Q: The target is FliW, a flagellar assembly factor from Deefgea, and the binder is a nanobody. Both are numbered sequentially along the chain, not by an antibody scheme. Which surface does the binder cover?
Target, FliW: MQVYPSRFGQIEVDPDTIIQFPLGIPGFEDCKNYKLLHEEKPDPKVLWLQSLDDAAVLFTLVETERLGLNYALTLSDEECQQIDLTTANDAKLFLILSRPEGQAISANTNAPLVINLQSRKGLQKLDVKADIVFRNT
Binder, starting template: QVQLQESGGGLVQAGGSLRLSCAASGYSLDSLDVGWYRQAPGKEREFVAAIFILGITMYADSVKGRFTISRDNAKNTVYLQMNSLKPEDTAVYYCAAWGGDGSSTDYWGQGTQVTVSS

Modelled complex:
């Protein structure tokens, strides 16, 4: 266990649970190591991605499944190699939440985070379009 | 340009209550995550409570059940209701705000003193 500064004070982190973004997240390329945190509830609605390289960098996330979104993502061979993705079932998709001033909560549906839970590596894939057909049925 | 101002601190007897306010200007607090932190003399600053843009709240274990964080968007203000105060709650309390989209820009207030006498 190692101790890191975070938005929530000092947190103890098992090194085996650290999630790496080998190229960082766009705009935050110097932050490559993260801890995924969740509400202390039976069915947490959101997660937080806390940078271990900069305590001030914290992303609020929701799983795409919770929003009922369908993604037909194709990762390139290079992207799969970056996160050691060999089996599609190992990948989970998350959206970064924000609240633009004067607006409702929004999710960045065009740029999901793709995290390989087996390898504990992730990337942000840009310029993606979600299938929103579910919203009309 | 975001400015945060804490108020509501003071001297109170153990077992008493205080309500701290964090009022913002220059930006809407409902677009930010807001946290309360405290620092006692000779100690590190510690997390107390946070309220996130979705309305989810988190508390340090030392204050759970005694403190409540809330948001009043009409007044652009976040509150910390502190009940059953103990001498160990004595500290300067700071309000901080940050973006939920990974923004590295933090906004901090100047702090308000809370002193709990035994």
């Amino acid at each position: 266990m190692q101790v890191y500064p975070s938005r929530f004070g000092q947190i103890e982190v098992d090194p085996d649970t650290i999630i790496q973004f080998p190229l960082g997240i766009p705009g935050f390329e110097d932050c490559k190591n993260y801890k995924l945190l969740h509400e202390e509830k039976p069915d947490p609605k959101v997660l937080w991605l806390q940078s271990l390289d900069d305590a001030a960098v914290l992303f609020t996330l929701v799983e795409t499944e919770r929003l009922g979104l369908n993604y037909a993502l194709t990762l390139s061979d290079e992207e799969c190699q970056q996160i050691d993705l060999t089996t599609a079932n190992d990948a989970k998709l998350f959206l970064i939440l924000s609240r633009p001033e004067g607006q409702a909560i929004s999710a960045n549906t065009n740029a999901p985070l793709v995290i390989n839970l087996q390898s504990r590596k992730g990337l942000q894939k840009l310029d993606v379009k979600a299938d929103i057909v579910f919203r009309n049925t | 340009q975001v400015q945060l101002q804490e108020s509501g601190g003071g001297l109170v007897q153990a077992g008493g209550s205080l309500r701290l306010s964090c009022a913002a200007s220059g930006y809407s607090l409902d677009s930010l995550d807001v946290g309360w932190y405290r620092q006692a003399p000779g100690k590190e600053r510690e997390f107390v409570a946070a309220i996130f843009i979705l309305g989810i709240t988190m508390y340090a274990d030392s204050v759970k059940g005694r403190f409540t964080i809330s948001r009043d968007n009409a007044k652009n203000t976040v509150y910390l209701q502190m009940n059953s105060l103990k001498p160990e709650d004595t500290a300067v309390y700071y309000c901080a705000a940050w973006g939920g989209d990974g923004s590295s820009t933090d906004y901090w207030g100047q702090g308000t003193q809370v002193t709990v006498s035994s």

A: Structures and outcomes here are all computed by models, not measured. The modelled site has a greasy middle, with Phe8, Trp48, Leu58, Leu97 and Ile105 of the target. Charge surrounds it: Arg7 and Arg99 are basic, while Glu39, Glu40 and Glu101 are acidic. The strand residues Leu58 and Thr60 also offer their backbones. The binder's CDR1 faces Arg99 and Glu101, CDR2 covers the greasy middle, and CDR3 runs past Arg7, Leu58 and Thr60.

Q: Trial 1 makes three swaps: alanine in place of Ser28 in CDR1, and isoleucine in place of Trp98 and serine in place of Gly99 in CDR3. What happens?

A: The trio is predicted to be strongly deleterious, so the template stays as it is. Before the swaps, Ser28 bonds to the target's Glu101 through its backbone and Trp98 lies against the target's Arg7. Afterwards the model gives no trustworthy placement, so no single swap can be blamed. One plausible factor is that isoleucine is smaller than tryptophan and covers less of Arg7.

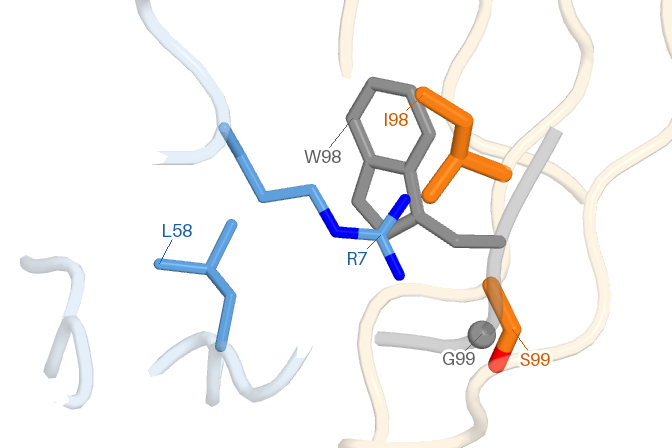
Isoleucine in place of Trp98 and serine in place of Gly99, near the target's Arg7 and Leu58; old side chains are gray, new ones orange, target residues blue. Here and below, any dashes link polar atoms that lie close in one sampled model; the discussion ignores those that don't recur across predictions.

Q: Trial 2 puts phenylalanine in place of Trp98 and proline in place of Ser104, both in CDR3.

A: This pair is expected to hurt, and the template is kept. Phe98 still touches the target's Arg7 and adds Ala56, while Pro104 gains Phe28. Elsewhere, Gly100 loses its backbone pairing with the target's Thr60, and Asp106 loses its salt bridge with Arg7, though Asp33 forms one instead. The lost pairing may matter more than the added contacts.

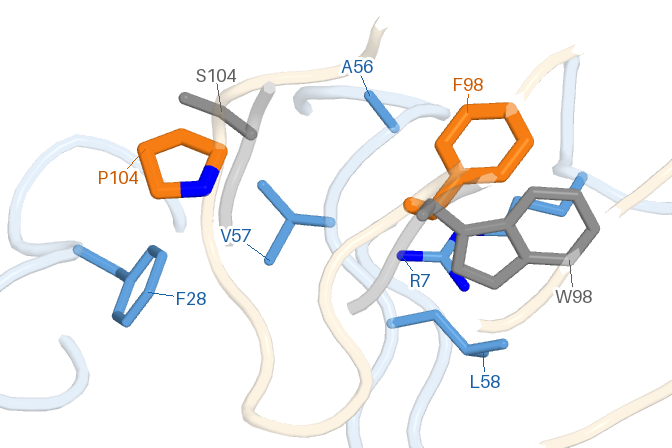
Phenylalanine in place of Trp98 and proline in place of Ser104, with the target's Arg7, Phe28, Ala56, Val57 and Leu58.

Q: Trial 3 is a single swap, arginine in place of Gly99 in CDR3.

A: Neutral, by prediction; the template does not change. Gly99 only grazes the target's Leu58, and so does Arg99. The long, charged side chain finds no firm partner, which fits the flat result.

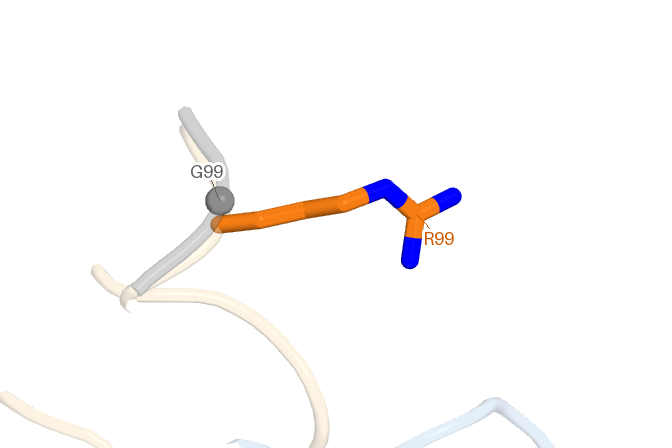
Arginine in place of Gly99, with no target residue close enough to be drawn.

Q: Trial 4 has leucine in place of Ser31 in CDR1 and asparagine in place of Asp101 in CDR3.

A: The double swap is expected to be a weaker binder, so it is dropped. Ser31 hydrogen-bonds to the backbone of the target's Arg99; Leu31 has a side chain that cannot, and it makes only slight contact there. Asn101 gains bonds to Leu58 and Leu97, but Gly100 loses its pairing with Thr60. The missing Ser31 bond is a likely contributor, though the swaps are not separated.

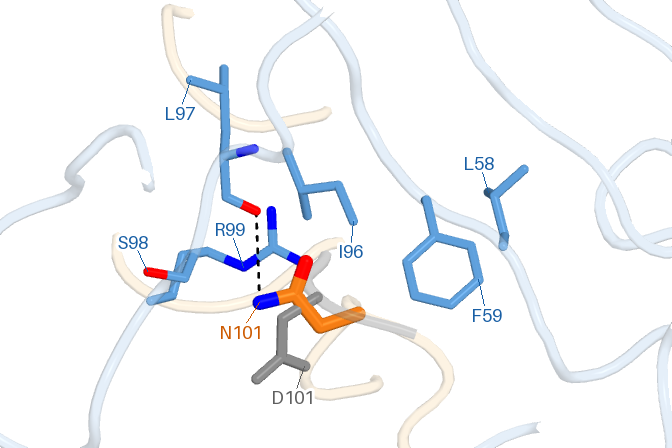
Asparagine in place of Asp101, with the target's Leu58, Phe59, Ile96, Leu97, Ser98 and Arg99.

Q: Trial 5 places tyrosine at the far end of CDR3, in place of Thr105.

A: No real change is predicted, and the template stands. Thr105 has no lasting contact with the target, and Tyr105 merely brushes Arg7. A larger side chain probably adds little where it has so little to touch.

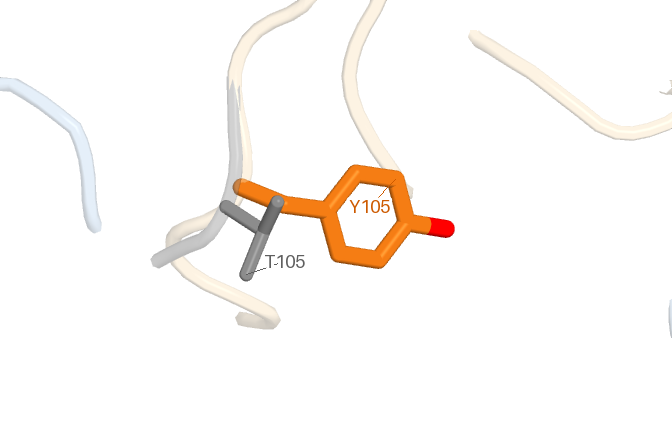
Tyrosine in place of Thr105, with no target residue close enough to be drawn.

Q: Trial 6 combines phenylalanine in place of Leu32 in CDR1 with arginine in place of Gly99.

A: Together they are predicted to be beneficial, and both enter the template. Neither Leu32 nor Phe32 touches the target steadily, and the binder's Arg99 only skims the target's Leu58 and Arg99. The one clear gain is next door, where Ser31 now hydrogen-bonds to the target's Glu101. Arginine alone is neutral in trial 3, so Phe32 seems to matter, either by itself or in combination.

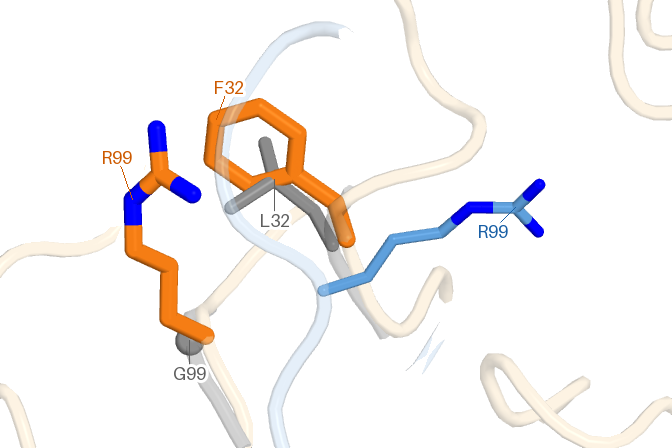
Arginine in place of Gly99 and phenylalanine in place of Leu32, with the target's Arg99.

Q: Trial 7 has glycine in place of Ser28, and aspartate in place of the newly added Arg99 in CDR3.

A: A large loss is predicted, and the template keeps Ser28 and Arg99. Gly28 no longer makes the backbone bond to the target's Glu101, and Ser31 loses its own bond to that residue. Asp99 gives up only faint contacts. The weakened hold on Glu101 is the likelier reason, but the two swaps are tested only together.

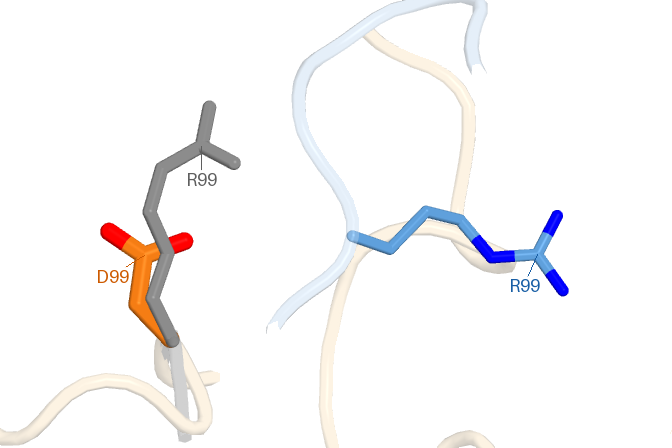
Aspartate in place of the binder's Arg99, with the target's Arg99.

Q: Trial 8 makes three swaps: serine in place of Ile56 in CDR2, and alanine in place of Gly100 and proline in place of Ser104 in CDR3.

A: The set is expected to be a much stronger binder, and all three are carried forward. Ile56 sits against the target's Glu39, Val46 and Trp48; Ser56 gives up Val46 but hydrogen-bonds to Glu39. Ala100 keeps the backbone pairing with Thr60, and Pro104 makes light contacts around Ala56. A polar side chain beside acidic Glu39 may suit the site better, but this trial cannot divide the credit.

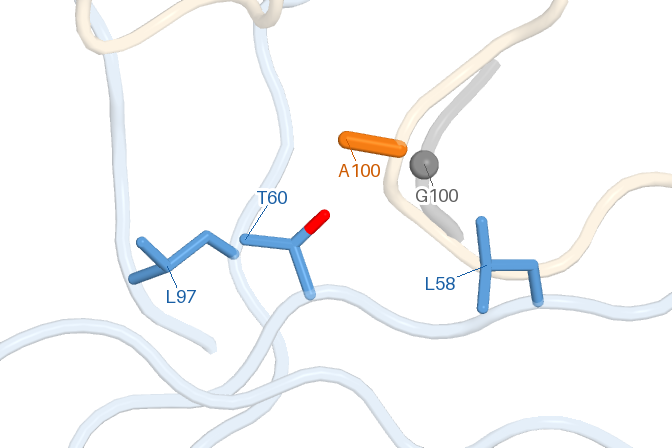
Alanine in place of Gly100, with the target's Leu58, Thr60 and Leu97.

Q: Trial 9 puts tryptophan in place of Ile53 in CDR2 and tyrosine in place of Trp98.

A: The pair is predicted to be highly deleterious, so the template is unchanged. Ile53 rests on the target's Ile105. Trp53 touches far more, from Thr60 to Arg99, and Tyr98 stays on Arg7. Yet Ser28 loses its bond to Glu101, and Leu54 leaves Val46. Perhaps the bulk of Trp53 disturbs its neighbors; extra contacts clearly do not guarantee a better prediction.

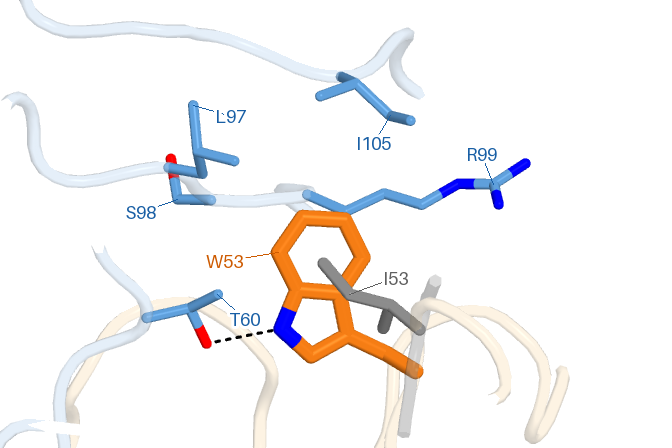
Tryptophan in place of Ile53, with the target's Thr60, Leu97, Ser98, Arg99 and Ile105.

Q: Trial 10 has glutamate in place of Met58 in CDR2, aspartate in place of Trp98, and leucine in place of Gly102 in CDR3.

A: It is expected to hurt badly, and none of the three is kept. Met58 covers the target's Phe8 and Trp48, while Gly102 pairs backbone to backbone with Leu58. The model cannot place the variant reliably, so its new contacts are unknown. Setting a charged Glu58 against two aromatic residues is one plausible problem among three swaps.

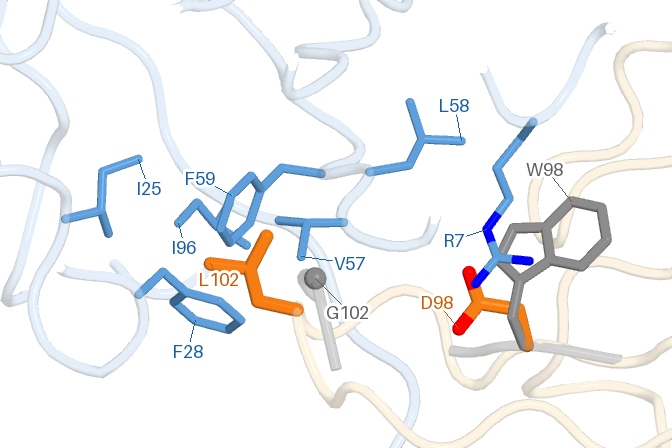
Leucine in place of Gly102 and aspartate in place of Trp98, laid onto the earlier pose, near the target's Arg7, Ile25, Phe28, Val57, Leu58, Phe59 and Ile96.

Q: Trial 11 has serine in place of Asp30 in CDR1, threonine in place of Ser56, and phenylalanine in place of Trp98.

A: Another heavy loss is predicted; the template stays put. Asp30 forms a salt bridge with the target's Arg99, which uncharged Ser30 cannot do. Thr56 loses the bond to Glu39, while Phe98 still reaches Arg7. The lost salt bridge is a reasonable suspect, not an isolated cause.

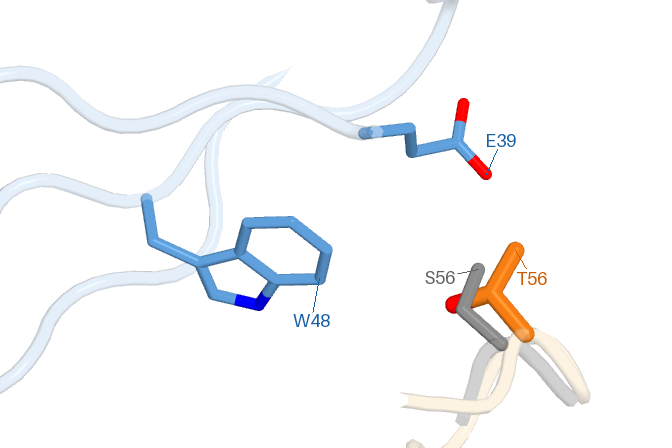
Threonine in place of Ser56, with the target's Glu39 and Trp48.

Q: Trial 12 puts histidine in place of Phe52 and lysine in place of Ser56, both in CDR2, plus asparagine in place of Asp106 in CDR3.

A: The combination is expected to be a far weaker binder, and it is set aside. His52 leaves the target's Phe8 but bonds to Thr60, and Lys56 still touches Glu39. Asp106 has a salt bridge with Arg7; neutral Asn106 keeps only a hydrogen bond. That lost charge attraction may contribute, though the swaps come as a group.

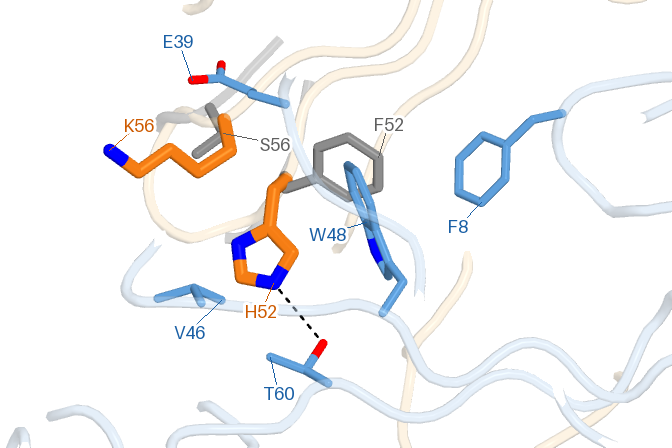
Histidine in place of Phe52 and lysine in place of Ser56, with the target's Phe8, Glu39, Val46, Trp48 and Thr60.

Q: Trial 13 is a single swap, proline in place of Gly102.

A: It is predicted to be strongly deleterious, and glycine stays. Gly102 pairs through its backbone with the target's Leu58. Pro102 loses that pairing while touching Phe28, Val57, Leu58 and Phe59, and Ala100 also loses its pairing with Thr60. Here the added side-chain contact does not seem to make up for the lost backbone bonds.

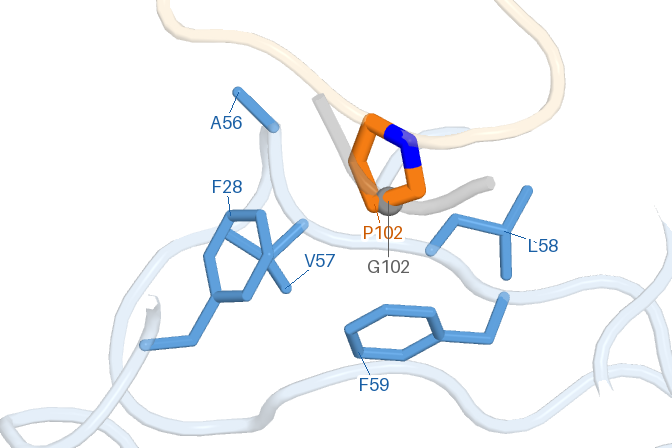
Proline in place of Gly102, with the target's Phe28, Ala56, Val57, Leu58 and Phe59.

Q: Trial 14 changes the next residue along, with aspartate in place of Ser103.

A: This swap is expected to help, and Asp103 joins the template. Both side chains have only light contact with the target's Arg7, Phe28 and Ala56. Ala100 gains a further backbone bond to Thr60. An acidic side chain near basic Arg7 offers a plausible charge benefit, although no salt bridge is modelled.

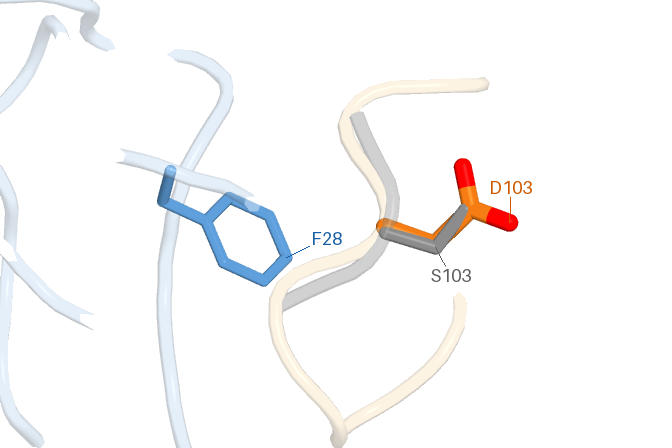
Aspartate in place of Ser103, with the target's Phe28.

Q: Trial 15 has proline in place of Ala100, serine in place of Gly102, and glutamate in place of Asp106.

A: The trio is predicted to be very deleterious, so the template holds. Yet Pro100 keeps its bonds to the target's Thr60, Ser102 keeps the Leu58 pairing and adds contacts, and Glu106 keeps the salt bridge with Arg7. Only Pro104's contact with Ala56 disappears. The modelled contacts do not account for so large a drop.

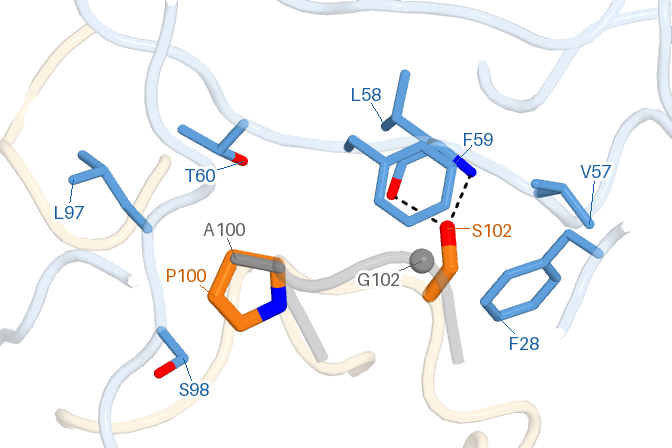
Proline in place of Ala100 and serine in place of Gly102, with the target's Phe28, Val57, Leu58, Phe59, Thr60, Leu97 and Ser98.

Q: Trial 16 puts tryptophan in place of Leu54 in CDR2.

A: The prediction is neutral, and Leu54 remains. Leu54 nestles among the target's Val46, Leu97 and Ile105. Trp54 keeps Val46 but trades the other two for Trp48 and Thr60, while Ser56 loses its packing against Glu39 and Trp48. Gains and losses may simply cancel.

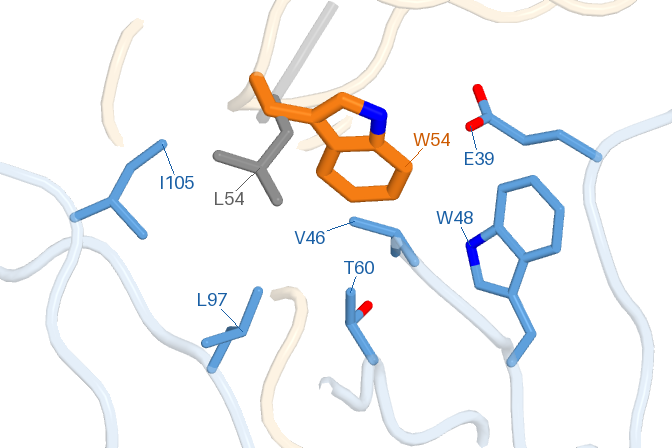
Tryptophan in place of Leu54, with the target's Glu39, Val46, Trp48, Thr60, Leu97 and Ile105.

Q: Trial 17 returns glycine to CDR3 in place of Ala100, and changes nothing else.

A: That is expected to hurt, so Ala100 is retained. Both residues make the same backbone bonds to the target's Thr60, so the contacts do not explain the difference. Still, the swap isolates this position: alanine is predicted to serve this template better than glycine.

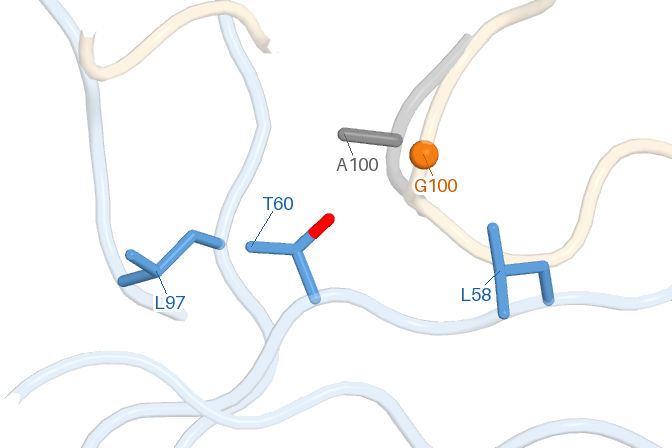
Glycine in place of Ala100, with the target's Leu58, Thr60 and Leu97.

Q: Trial 18 has tryptophan in place of Tyr27 and leucine in place of Ser31, both in CDR1, plus tyrosine in place of the binder's Arg99.

A: A weaker binder is expected, and the template is kept. Trp27 loses Tyr27's contact with the target's Glu101. Leu31 touches Pro100 and Gln103 but loses both Ser31 hydrogen bonds, to Glu101 and to the backbone of Arg99. Tyr99 does settle on the target's Arg99. Losing polar bonds at position 31 is a likely part of the cost, as in trial 4.

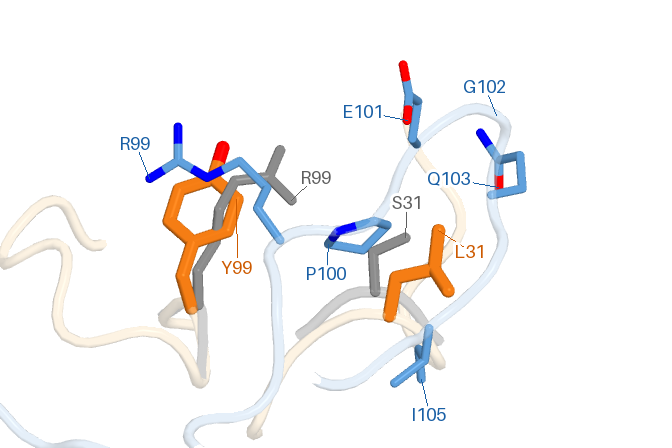
Leucine in place of Ser31 and tyrosine in place of the binder's Arg99, with the target's Arg99, Pro100, Glu101, Gly102, Gln103 and Ile105.

Q: Which design finishes as the overall best?

A: The template from trial 14, which is predicted to be a far stronger binder than the start. It carries Phe32, Ser56, Arg99, Ala100, Asp103 and Pro104.
Final binder: QVQLQESGGGLVQAGGSLRLSCAASGYSLDSFDVGWYRQAPGKEREFVAAIFILGSTMYADSVKGRFTISRDNAKNTVYLQMNSLKPEDTAVYYCAAWRADGDPTDYWGQGTQVTVSS

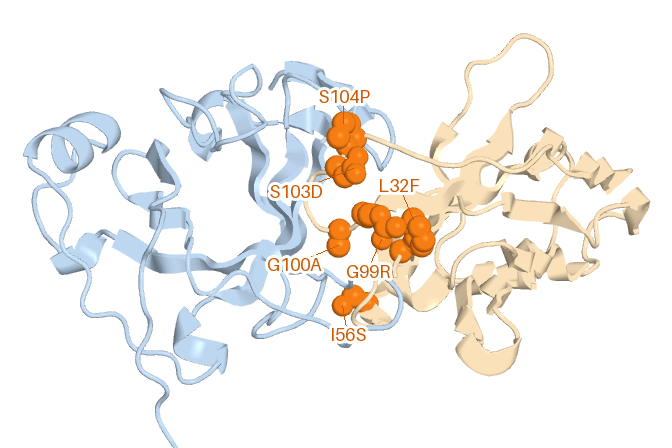
The whole final complex, with the target pale blue, the binder pale orange, and the side chains that differ from the start as orange spheres.

Q: What, then, does this target want from a binder?

A: The predictions favor matching each patch in kind. In CDR1, keep acidic Asp30 for the target's Arg99 and small, polar Ser31 for Glu101 and the Arg99 backbone; leucine at 31 sits in two losing combinations. Ser28 is best left alone, though its replacements are never tested singly.

In CDR2, Phe52, Ile53, Leu54 and Met58 cover the greasy middle. Polar or charged swaps at 52 and 58, and a bulky one at 53, appear only in losing groups, while tryptophan at 54 is neutral. Serine at 56, facing Glu39, belongs to a winning group, whereas threonine and lysine there do not.

In CDR3, keep Trp98 over Arg7, since every replacement falls in a losing combination. Keep Gly102 beside Leu58: proline alone is predicted to hurt badly, and serine and leucine fail in company. Alanine suits position 100, and an acid suits 103. Asp106 pairs with Arg7, and its replacements fare poorly, but only alongside other swaps. Above all, avoid trading backbone bonds or matched charges for sheer bulk.